# Side-chain swaps in a minibinder against an Asp23/Gls24 family protein

The target is an Asp23/Gls24 family envelope stress response protein from Actinomycetes.

Target sequence: MDAASQELTAARIAEIVSRVPGVAALDGGMFGEVATYLPHERILGVRLRDDGSVDVHVTAYRGVPLPQLAARIRRALAENVRIDVTIADIVEPG

Starting binder sequence: ELTLEELVELFESAGPEGLVVRFPDIDLDAPYRVVATRSRVRRANGRRVLERKFVLIPDDVDEDDVDLDDPDDVIEVILYERLR

In silico complex, binder last:
């Protein structure tokens, strides 16, 4: 099993999403319930669901229309799986 | 007709209680309209909170062609407001 059996990891997803213009931070929810746990690290705002879909939660900067931001995130991940995007907060830049 | 943009403005004008917008993996390039609303009062941390849920679909989609109860077919916006 090689690249085809590799799954998109929460760490890779978080890195890609954090670089999308308009994303201020990954957002794990009120209780950290949207997270992936790794040894020595907790990846907030990313959940790989049992049906193969990906759930991403972010805090957004004001100024980018939210549908456009969600579309940017999906395109940046470039995956053939379902990607749900939740904007859990909006903050001002700077 | 409420739009997503107007809901964000309502959140910002009503004060910083909370806003959540969920975008399922649907076509996001069209404008969206509210087709359903629900409100309920909940207790959170000993306080009464008004939760208003708005369901939106693209303007170019017929409401009859969408299952409004399927979270994968609709945009959901939830506004949280503290009650006195």
């Amino acid at each position: 099993m090689d690249a085809a059996s590799q799954e998109l990891t929460a760490a890779r997803i978080a890195e890609i999403v954090s670089r999308v213009p308009g994303v201020a931070a990954l957002d794990g929810g009120m209780f950290g319930e949207v997270a992936t746990y790794l040894p020595h690290e907790r990846i907030l705002g990313v959940r790989l669901r049992d049906d193969g879909s990906v759930d991403v939660h972010v805090t957004a900067y004001r100024g980018v229309p939210l549908p456009q931001l969600a579309a940017r995130i999906r395109r940046a991940l470039a995956e053939n799986v379902r990607i749900d995007v939740t904007i859990a907060d909006i903050v001002e830049p700077g | 007709e409420l739009t997503l943009e107007e809901l964000v403005e309502l959140f910002e004008s009503a004060g910083p209680e909370g806003l959540v917008v969920r975008f399922p993996d649907i076509d996001l390039d069209a404008p969206y309209r509210v087709v359903a609303t629900r409100s309920r009062v909940r207790r959170a941390n000993g306080r009464r909170v008004l939760e208003r849920k708005f369901v939106l679909i693209p303007d170019d989609v017929d409401e009859d062609d969408v299952d409004l109860d399927d979270p994968d077919d609709v945009i959901e916006v939830i506004l949280y407001e503290r009650l006195r």

All structures and outcomes described here are computed predictions, and none comes from an experiment.

## Phenylalanine 23 to tyrosine, isoleucine 26 to valine

This variant ranks far lower than the starting binder and has no reliable docked position. Phe23, on the binder's first strand, originally rests against the target's Leu66, Pro67, Ala70, Val85 and Ile87. That nonpolar patch may suit a tyrosine hydroxyl poorly, though the shortened loop residue 26 could also contribute.

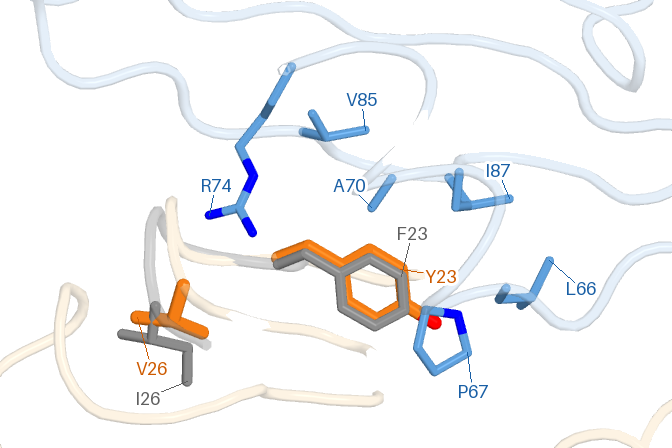
Tyr23 and Val26 overlaid on the earlier pose near target Leu66, Pro67, Ala70 and Arg74, with old side chains gray, new ones orange and target residues blue. These views use one predicted model apiece and draw its polar contacts as dashes; the text follows the consensus of the predictions, so the two can differ.

## Valine 20 to phenylalanine, proline 24 to glutamate

Predicted binding is much weaker, and the binder's placement becomes uncertain. Both original residues only graze the target, so their contacts explain little. Losing proline's rigidity may loosen the loop that follows the first strand.

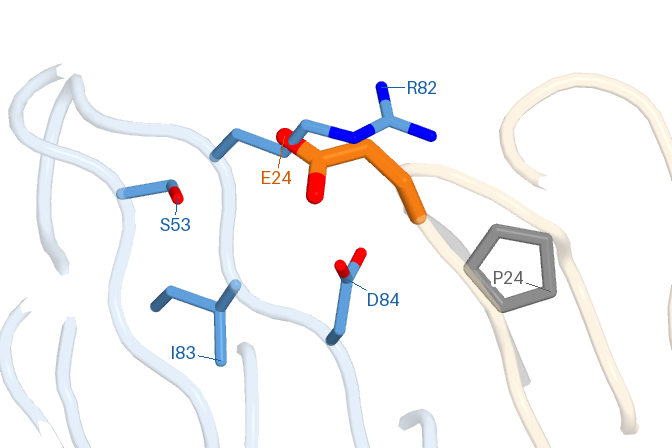
Proline 24 to glutamate, overlaid on the earlier pose near target Arg82, Ile83 and Asp84.

## Valine 20 to glutamate, arginine 22 to lysine, proline 24 to asparagine

These swaps are predicted to impair binding. Binder Glu20 gains contact with target Thr86, but Lys22 lacks arginine's salt bridge to target Asp84 and sits near the like-charged target Arg82. The binder's Asp25 also loses its hydrogen bonds to target Ile83 and Asp84. New contacts with target Met30 and Phe31 apparently do not compensate.

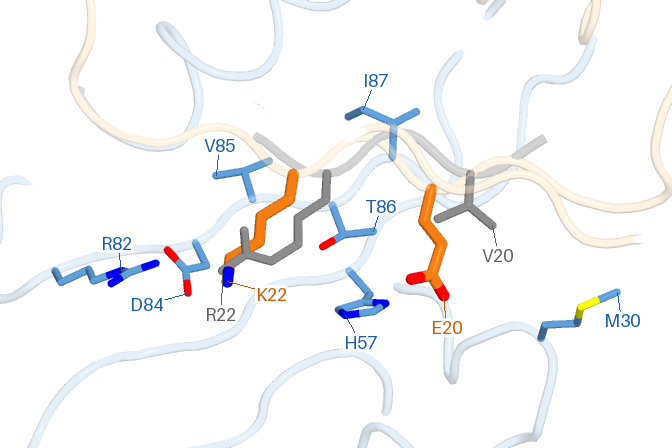
Binder Lys22 and Glu20 near target Arg82, Asp84 and Thr86.

## Glutamate 12 to alanine, phenylalanine 23 to arginine

The pair is predicted to be severely damaging, leaving no trustworthy pose. Alanine cannot keep the salt bridge from the binder's first helix to target Arg62, and arginine brings charge to the nonpolar seat of binder Phe23. Either could be responsible.

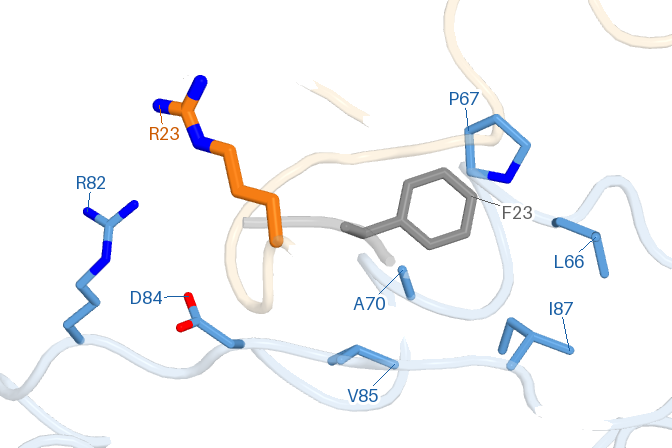
Phenylalanine 23 to arginine, overlaid on the earlier pose near target Leu66, Pro67, Ala70 and Val85.

## Valine 8 to isoleucine, arginine 22 to aspartate

The variant ranks far lower and cannot be placed with confidence. Binder Val8 makes only marginal contact, whereas Arg22 pairs with target Asp84. Aspartate would turn that attraction into repulsion, perhaps outweighing any benefit near target Arg49.

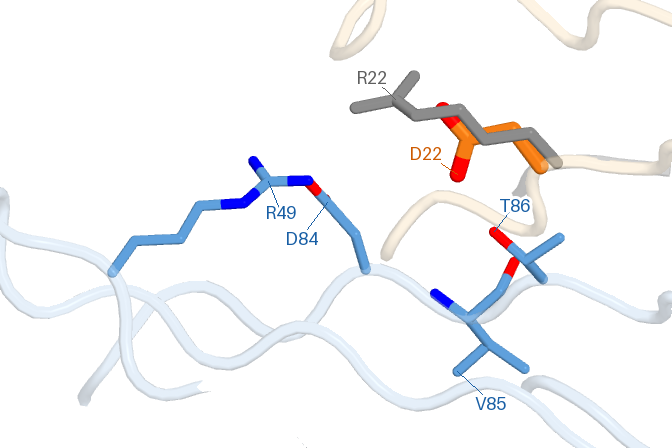
Arginine 22 to aspartate, overlaid on the earlier pose near target Arg49 and Asp84.

## Leucine 19 to tyrosine, leucine 28 to valine, aspartate 72 to glutamate

Predicted binding is weaker, with the pose in doubt. The binder's Leu28 covers target Pro67 and Ala70, which valine may be too short to reach. Glu72 would keep a negative charge near target Asp84, while Tyr19 enlarges a peripheral residue.

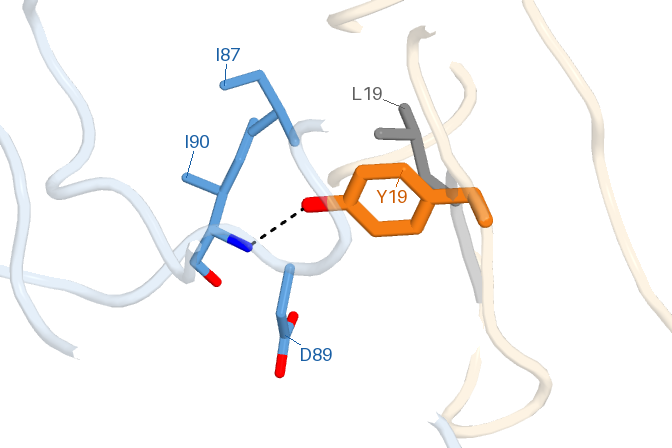
Leucine 19 to tyrosine near target Ile87, Asp89 and Ile90.

## Valine 21 to leucine, isoleucine 26 to leucine, leucine 28 to alanine

Together these are predicted to destabilize the complex, and the binder shifts. Its Leu21 still meets target Leu66, but the backbone hydrogen bonds from binder 21 to target Ile87 and from binder 23 to target Val85 disappear. Binder Leu26 loses hold of target Arg74, and Ala28 only brushes target Pro67. Such backbone bonds join strands edge to edge, so their loss plausibly matters.

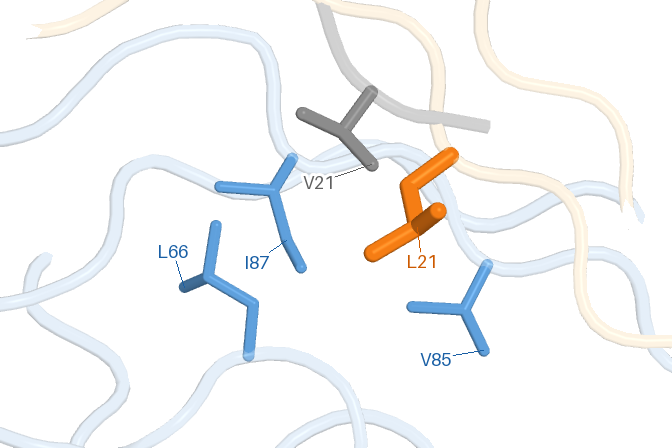
Valine 21 to leucine near target Leu66, Val85 and Ile87.

## Valine 21 to isoleucine, aspartate 25 to leucine

This combination ranks lower and yields no dependable pose. In the starting binder, Asp25 forms a salt bridge with target Arg74 and a hydrogen bond to the backbone of target Ile83. A leucine side chain can do neither, although Ile21 may share the blame.

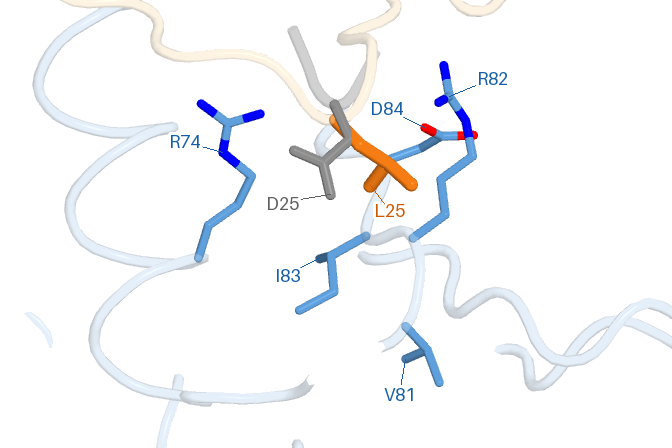
Aspartate 25 to leucine, overlaid on the earlier pose near target Arg74, Arg82 and Ile83.

## Leucine 4 to phenylalanine, arginine 22 to tyrosine, aspartate 72 to glutamate

Predicted binding is far weaker, and the docking is unresolved. Tyrosine cannot replace the binder's salt bridge to target Asp84, and phenylalanine may crowd target Pro67, which binder Leu4 touches.

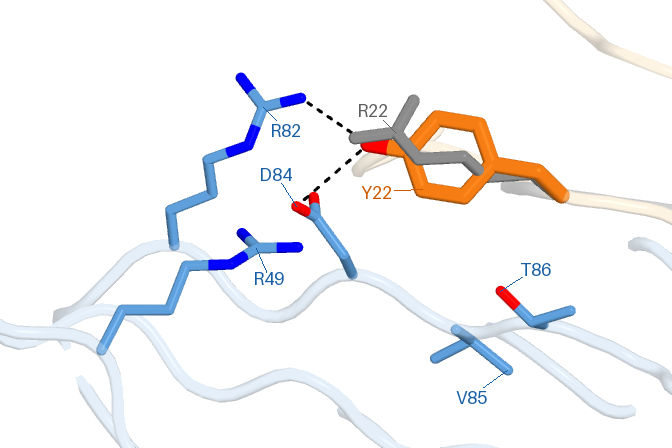
Arginine 22 to tyrosine near target Arg49, Asp84 and Thr86.

## Valine 20 to glutamine, phenylalanine 23 to glutamate, aspartate 25 to methionine

These swaps are predicted to destabilize the complex greatly, and no convincing pose emerges. They probably reverse the chemistry the target prefers, putting charge at the binder's nonpolar position 23 and removing it opposite target Arg74.

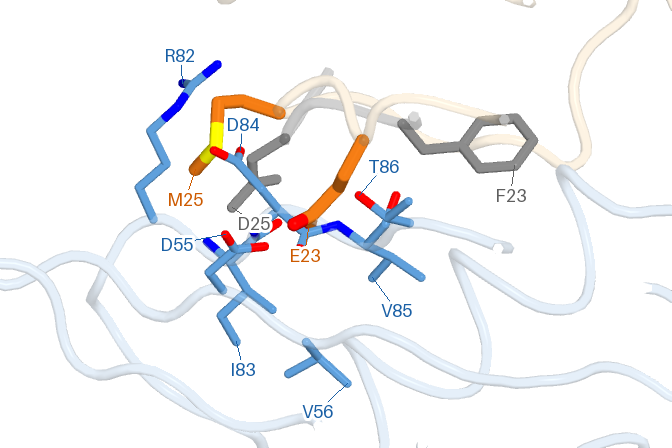
Binder Glu23 and Met25 overlaid on the earlier pose near target Arg82, Ile83, Asp84 and Val85.

## Leucine 19 to threonine, valine 21 to isoleucine, isoleucine 26 to serine

The variant ranks far lower, with no credible placement. Binder Leu19 hardly meets the target and Ile26 bonds through its backbone, so contacts offer no clear explanation. Smaller polar residues might weaken the binder's own fold.

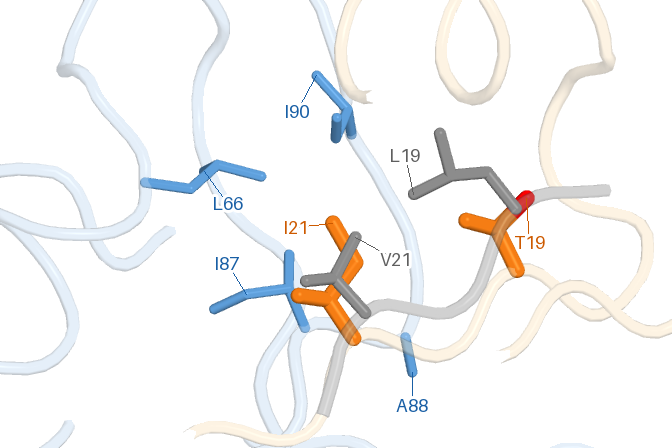
Binder Ile21 and Thr19 near target Leu66, Ile87 and Ile90.

## Leucine 19 to arginine, valine 20 to isoleucine

This pair is predicted to impair binding and leaves the pose uncertain. Both original binder residues lie loosely along the target's stretch from Thr86 to Ile90, and their light contacts do not account for the decline.

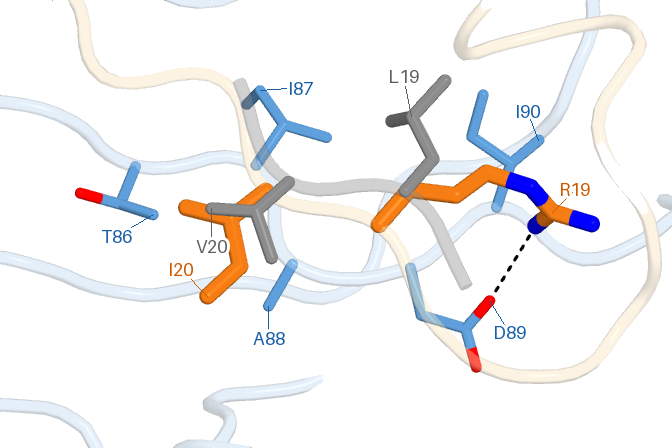
Binder Arg19 and Ile20 beside target Thr86 through Ile90.

## Phenylalanine 23 to tryptophan, aspartate 25 to tryptophan

The double swap is predicted to be highly damaging, and the binder finds no reliable position. Tryptophan may be too bulky for the seat of binder Phe23, and at position 25 it gives up the salt bridge to target Arg74.

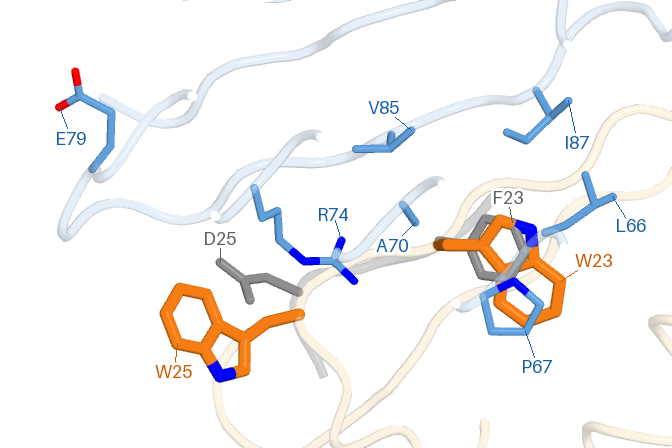
Binder Trp23 and Trp25 near target Leu66, Pro67, Ala70 and Arg74.

## Glutamate 5 to glutamine, glycine 18 to lysine, aspartate 72 to serine

Predicted binding is much stronger, and this becomes the best design so far. Binder positions 5 and 18 previously had no steady target contact. Now Gln5 lies against target Pro65 and Pro67 and hydrogen-bonds to the backbone of target Leu66, while Lys18 reaches target Met30 and Asp89.

Binder Ser72 keeps the backbone hydrogen bond to target Arg82 but sheds the negative charge near target Asp84. Broader contact and less repulsion probably outweigh small losses at binder positions 21, 26 and 28, although no single swap can be credited. All three carry forward.

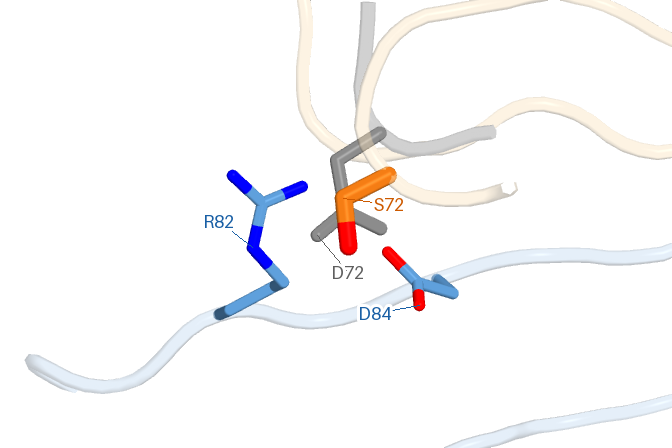
Aspartate 72 to serine near target Arg82 and Asp84.

## Lysine 18 to arginine, proline 24 to serine

The pair is predicted to be advantageous, and both swaps join the best design so far. Binder Arg18 retains lysine's contacts while adding a salt bridge to target Asp27 and a hydrogen bond to the backbone of target Ala88. Its broad guanidinium group can engage several partners at once. Binder Ser24 keeps the backbone bond to target Arg74 that proline made in the previous best, so arginine is the likelier source of the gain.

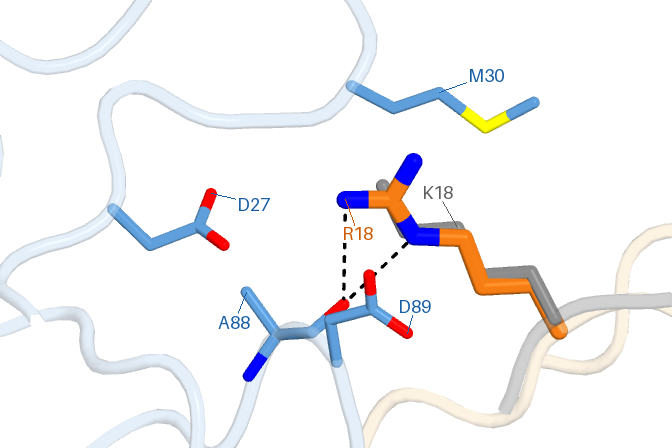
Lysine 18 to arginine near target Asp27, Met30, Ala88 and Asp89.

## Arginine 18 to lysine, valine 20 to threonine, aspartate 25 to proline

This variant ranks lower than the best design so far. Binder Thr20 adds a hydrogen bond to the backbone of target Ala88, but Lys18 keeps only the contact with target Asp89. Binder Pro25, lacking both a carboxylate and a backbone NH, loses the links to target Arg74, Ile83 and Asp84. Those losses appear to dominate.

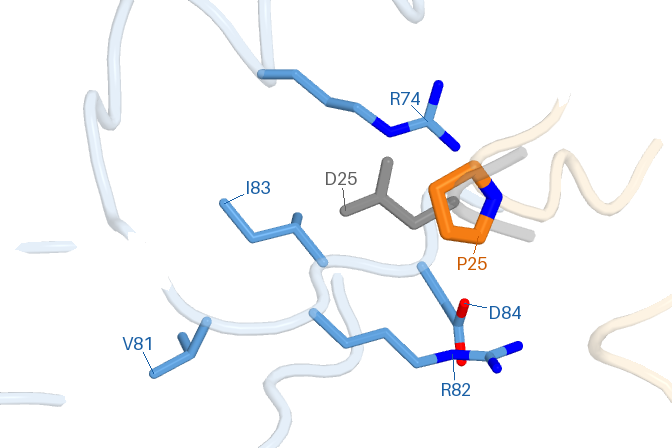
Aspartate 25 to proline near target Arg74, Arg82, Ile83 and Asp84.

## Leucine 4 to phenylalanine, phenylalanine 23 to histidine, tyrosine 80 to arginine

Predicted binding is far weaker, with no dependable pose. Histidine offers a smaller, more polar ring at binder position 23. Arginine replaces the binder's Tyr80, whose ring lies against target Met30 and Phe31, so separate nonpolar patches may suffer together.

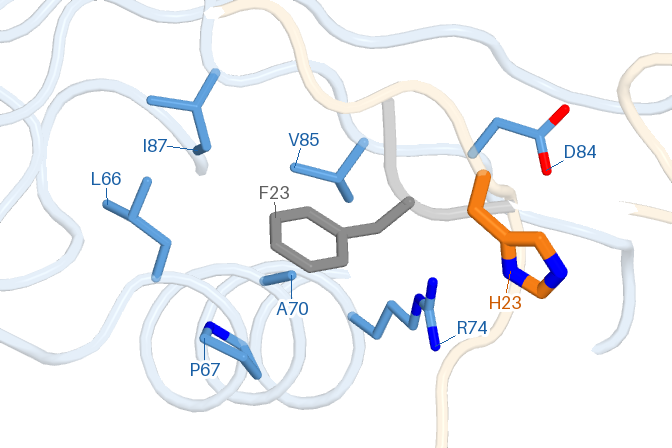
Phenylalanine 23 to histidine, overlaid on the earlier pose near target Leu66, Pro67, Ala70 and Ile87.

## Leucine 19 to isoleucine, arginine 22 to glutamine, aspartate 25 to glutamate

These swaps are predicted to impair binding severely. Binder Ile19 gains contact with target Ile90, but neutral Gln22 loses the salt bridge to target Asp84. Binder Glu25 keeps its charge yet scarcely meets target Arg74, suggesting that length matters as well as charge.

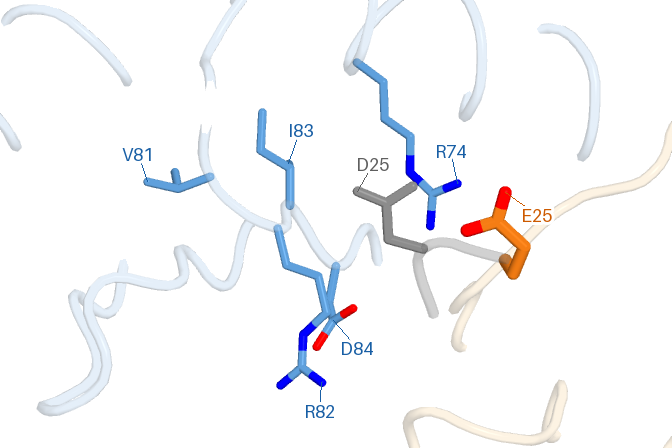
Aspartate 25 to glutamate near target Arg74, Arg82 and Ile83.

## Serine 24 to glutamine, leucine 28 to alanine, arginine 43 to tyrosine

The variant ranks far lower. Binder Gln24 and Ala28 both lose contact with target Arg74, and Tyr43 makes no steady contact. The salt bridges of binder Arg18 and Arg22 also vanish, hinting that the disturbance spreads along the strand despite some new contacts there.

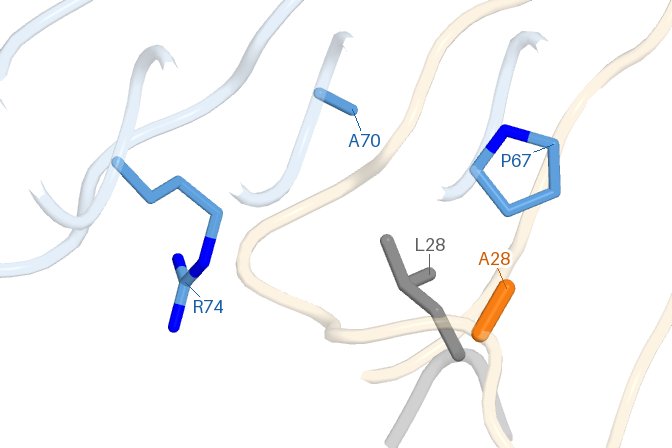
Leucine 28 to alanine near target Pro67, Ala70 and Arg74.

## The resulting design

The best design overall carries Gln5, Arg18, Ser24 and Ser72. It ranks far higher than the start, and its interface is predicted with confidence.

Final binder sequence: ELTLQELVELFESAGPERLVVRFSDIDLDAPYRVVATRSRVRRANGRRVLERKFVLIPDDVDEDDVDLDDPSDVIEVILYERLR

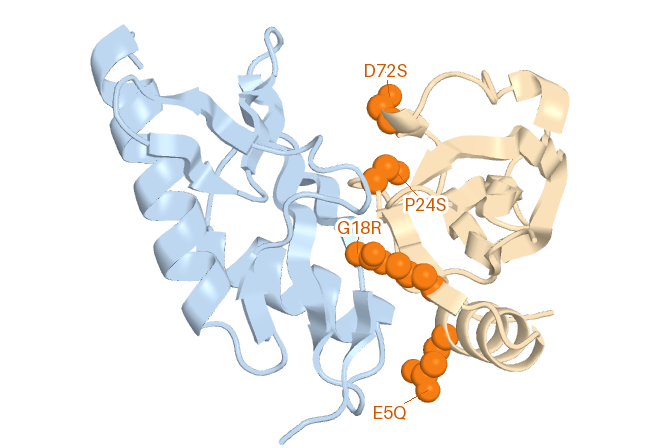
The final complex, with the target pale blue, the binder pale orange and side chains that differ from the start as orange spheres.

## What the predictions favor

The predictions favor a binder strand paired with the target's, through backbone bonds from binder Val21 and Phe23 to target Ile87 and Val85. Position 23 appears to need phenylalanine for the nonpolar patch around target Leu66, Pro67 and Ala70, with binder Leu4 and Leu28 alongside. Binder Tyr80 covers target Met30 and Phe31.

Around this core, the favored charges are binder Asp25 facing target Arg74, Arg22 facing target Asp84, Arg18 facing target Asp27, and Glu12 facing target Arg62. Neutral polar side chains suit binder positions 5 and 72.

The predictions argue against changing the size or polarity of binder Phe23, replacing Arg22 or Asp25 even conservatively, shortening Leu28, or keeping an acid at position 72. Since every variant combines swaps, these preferences for individual positions remain inferences.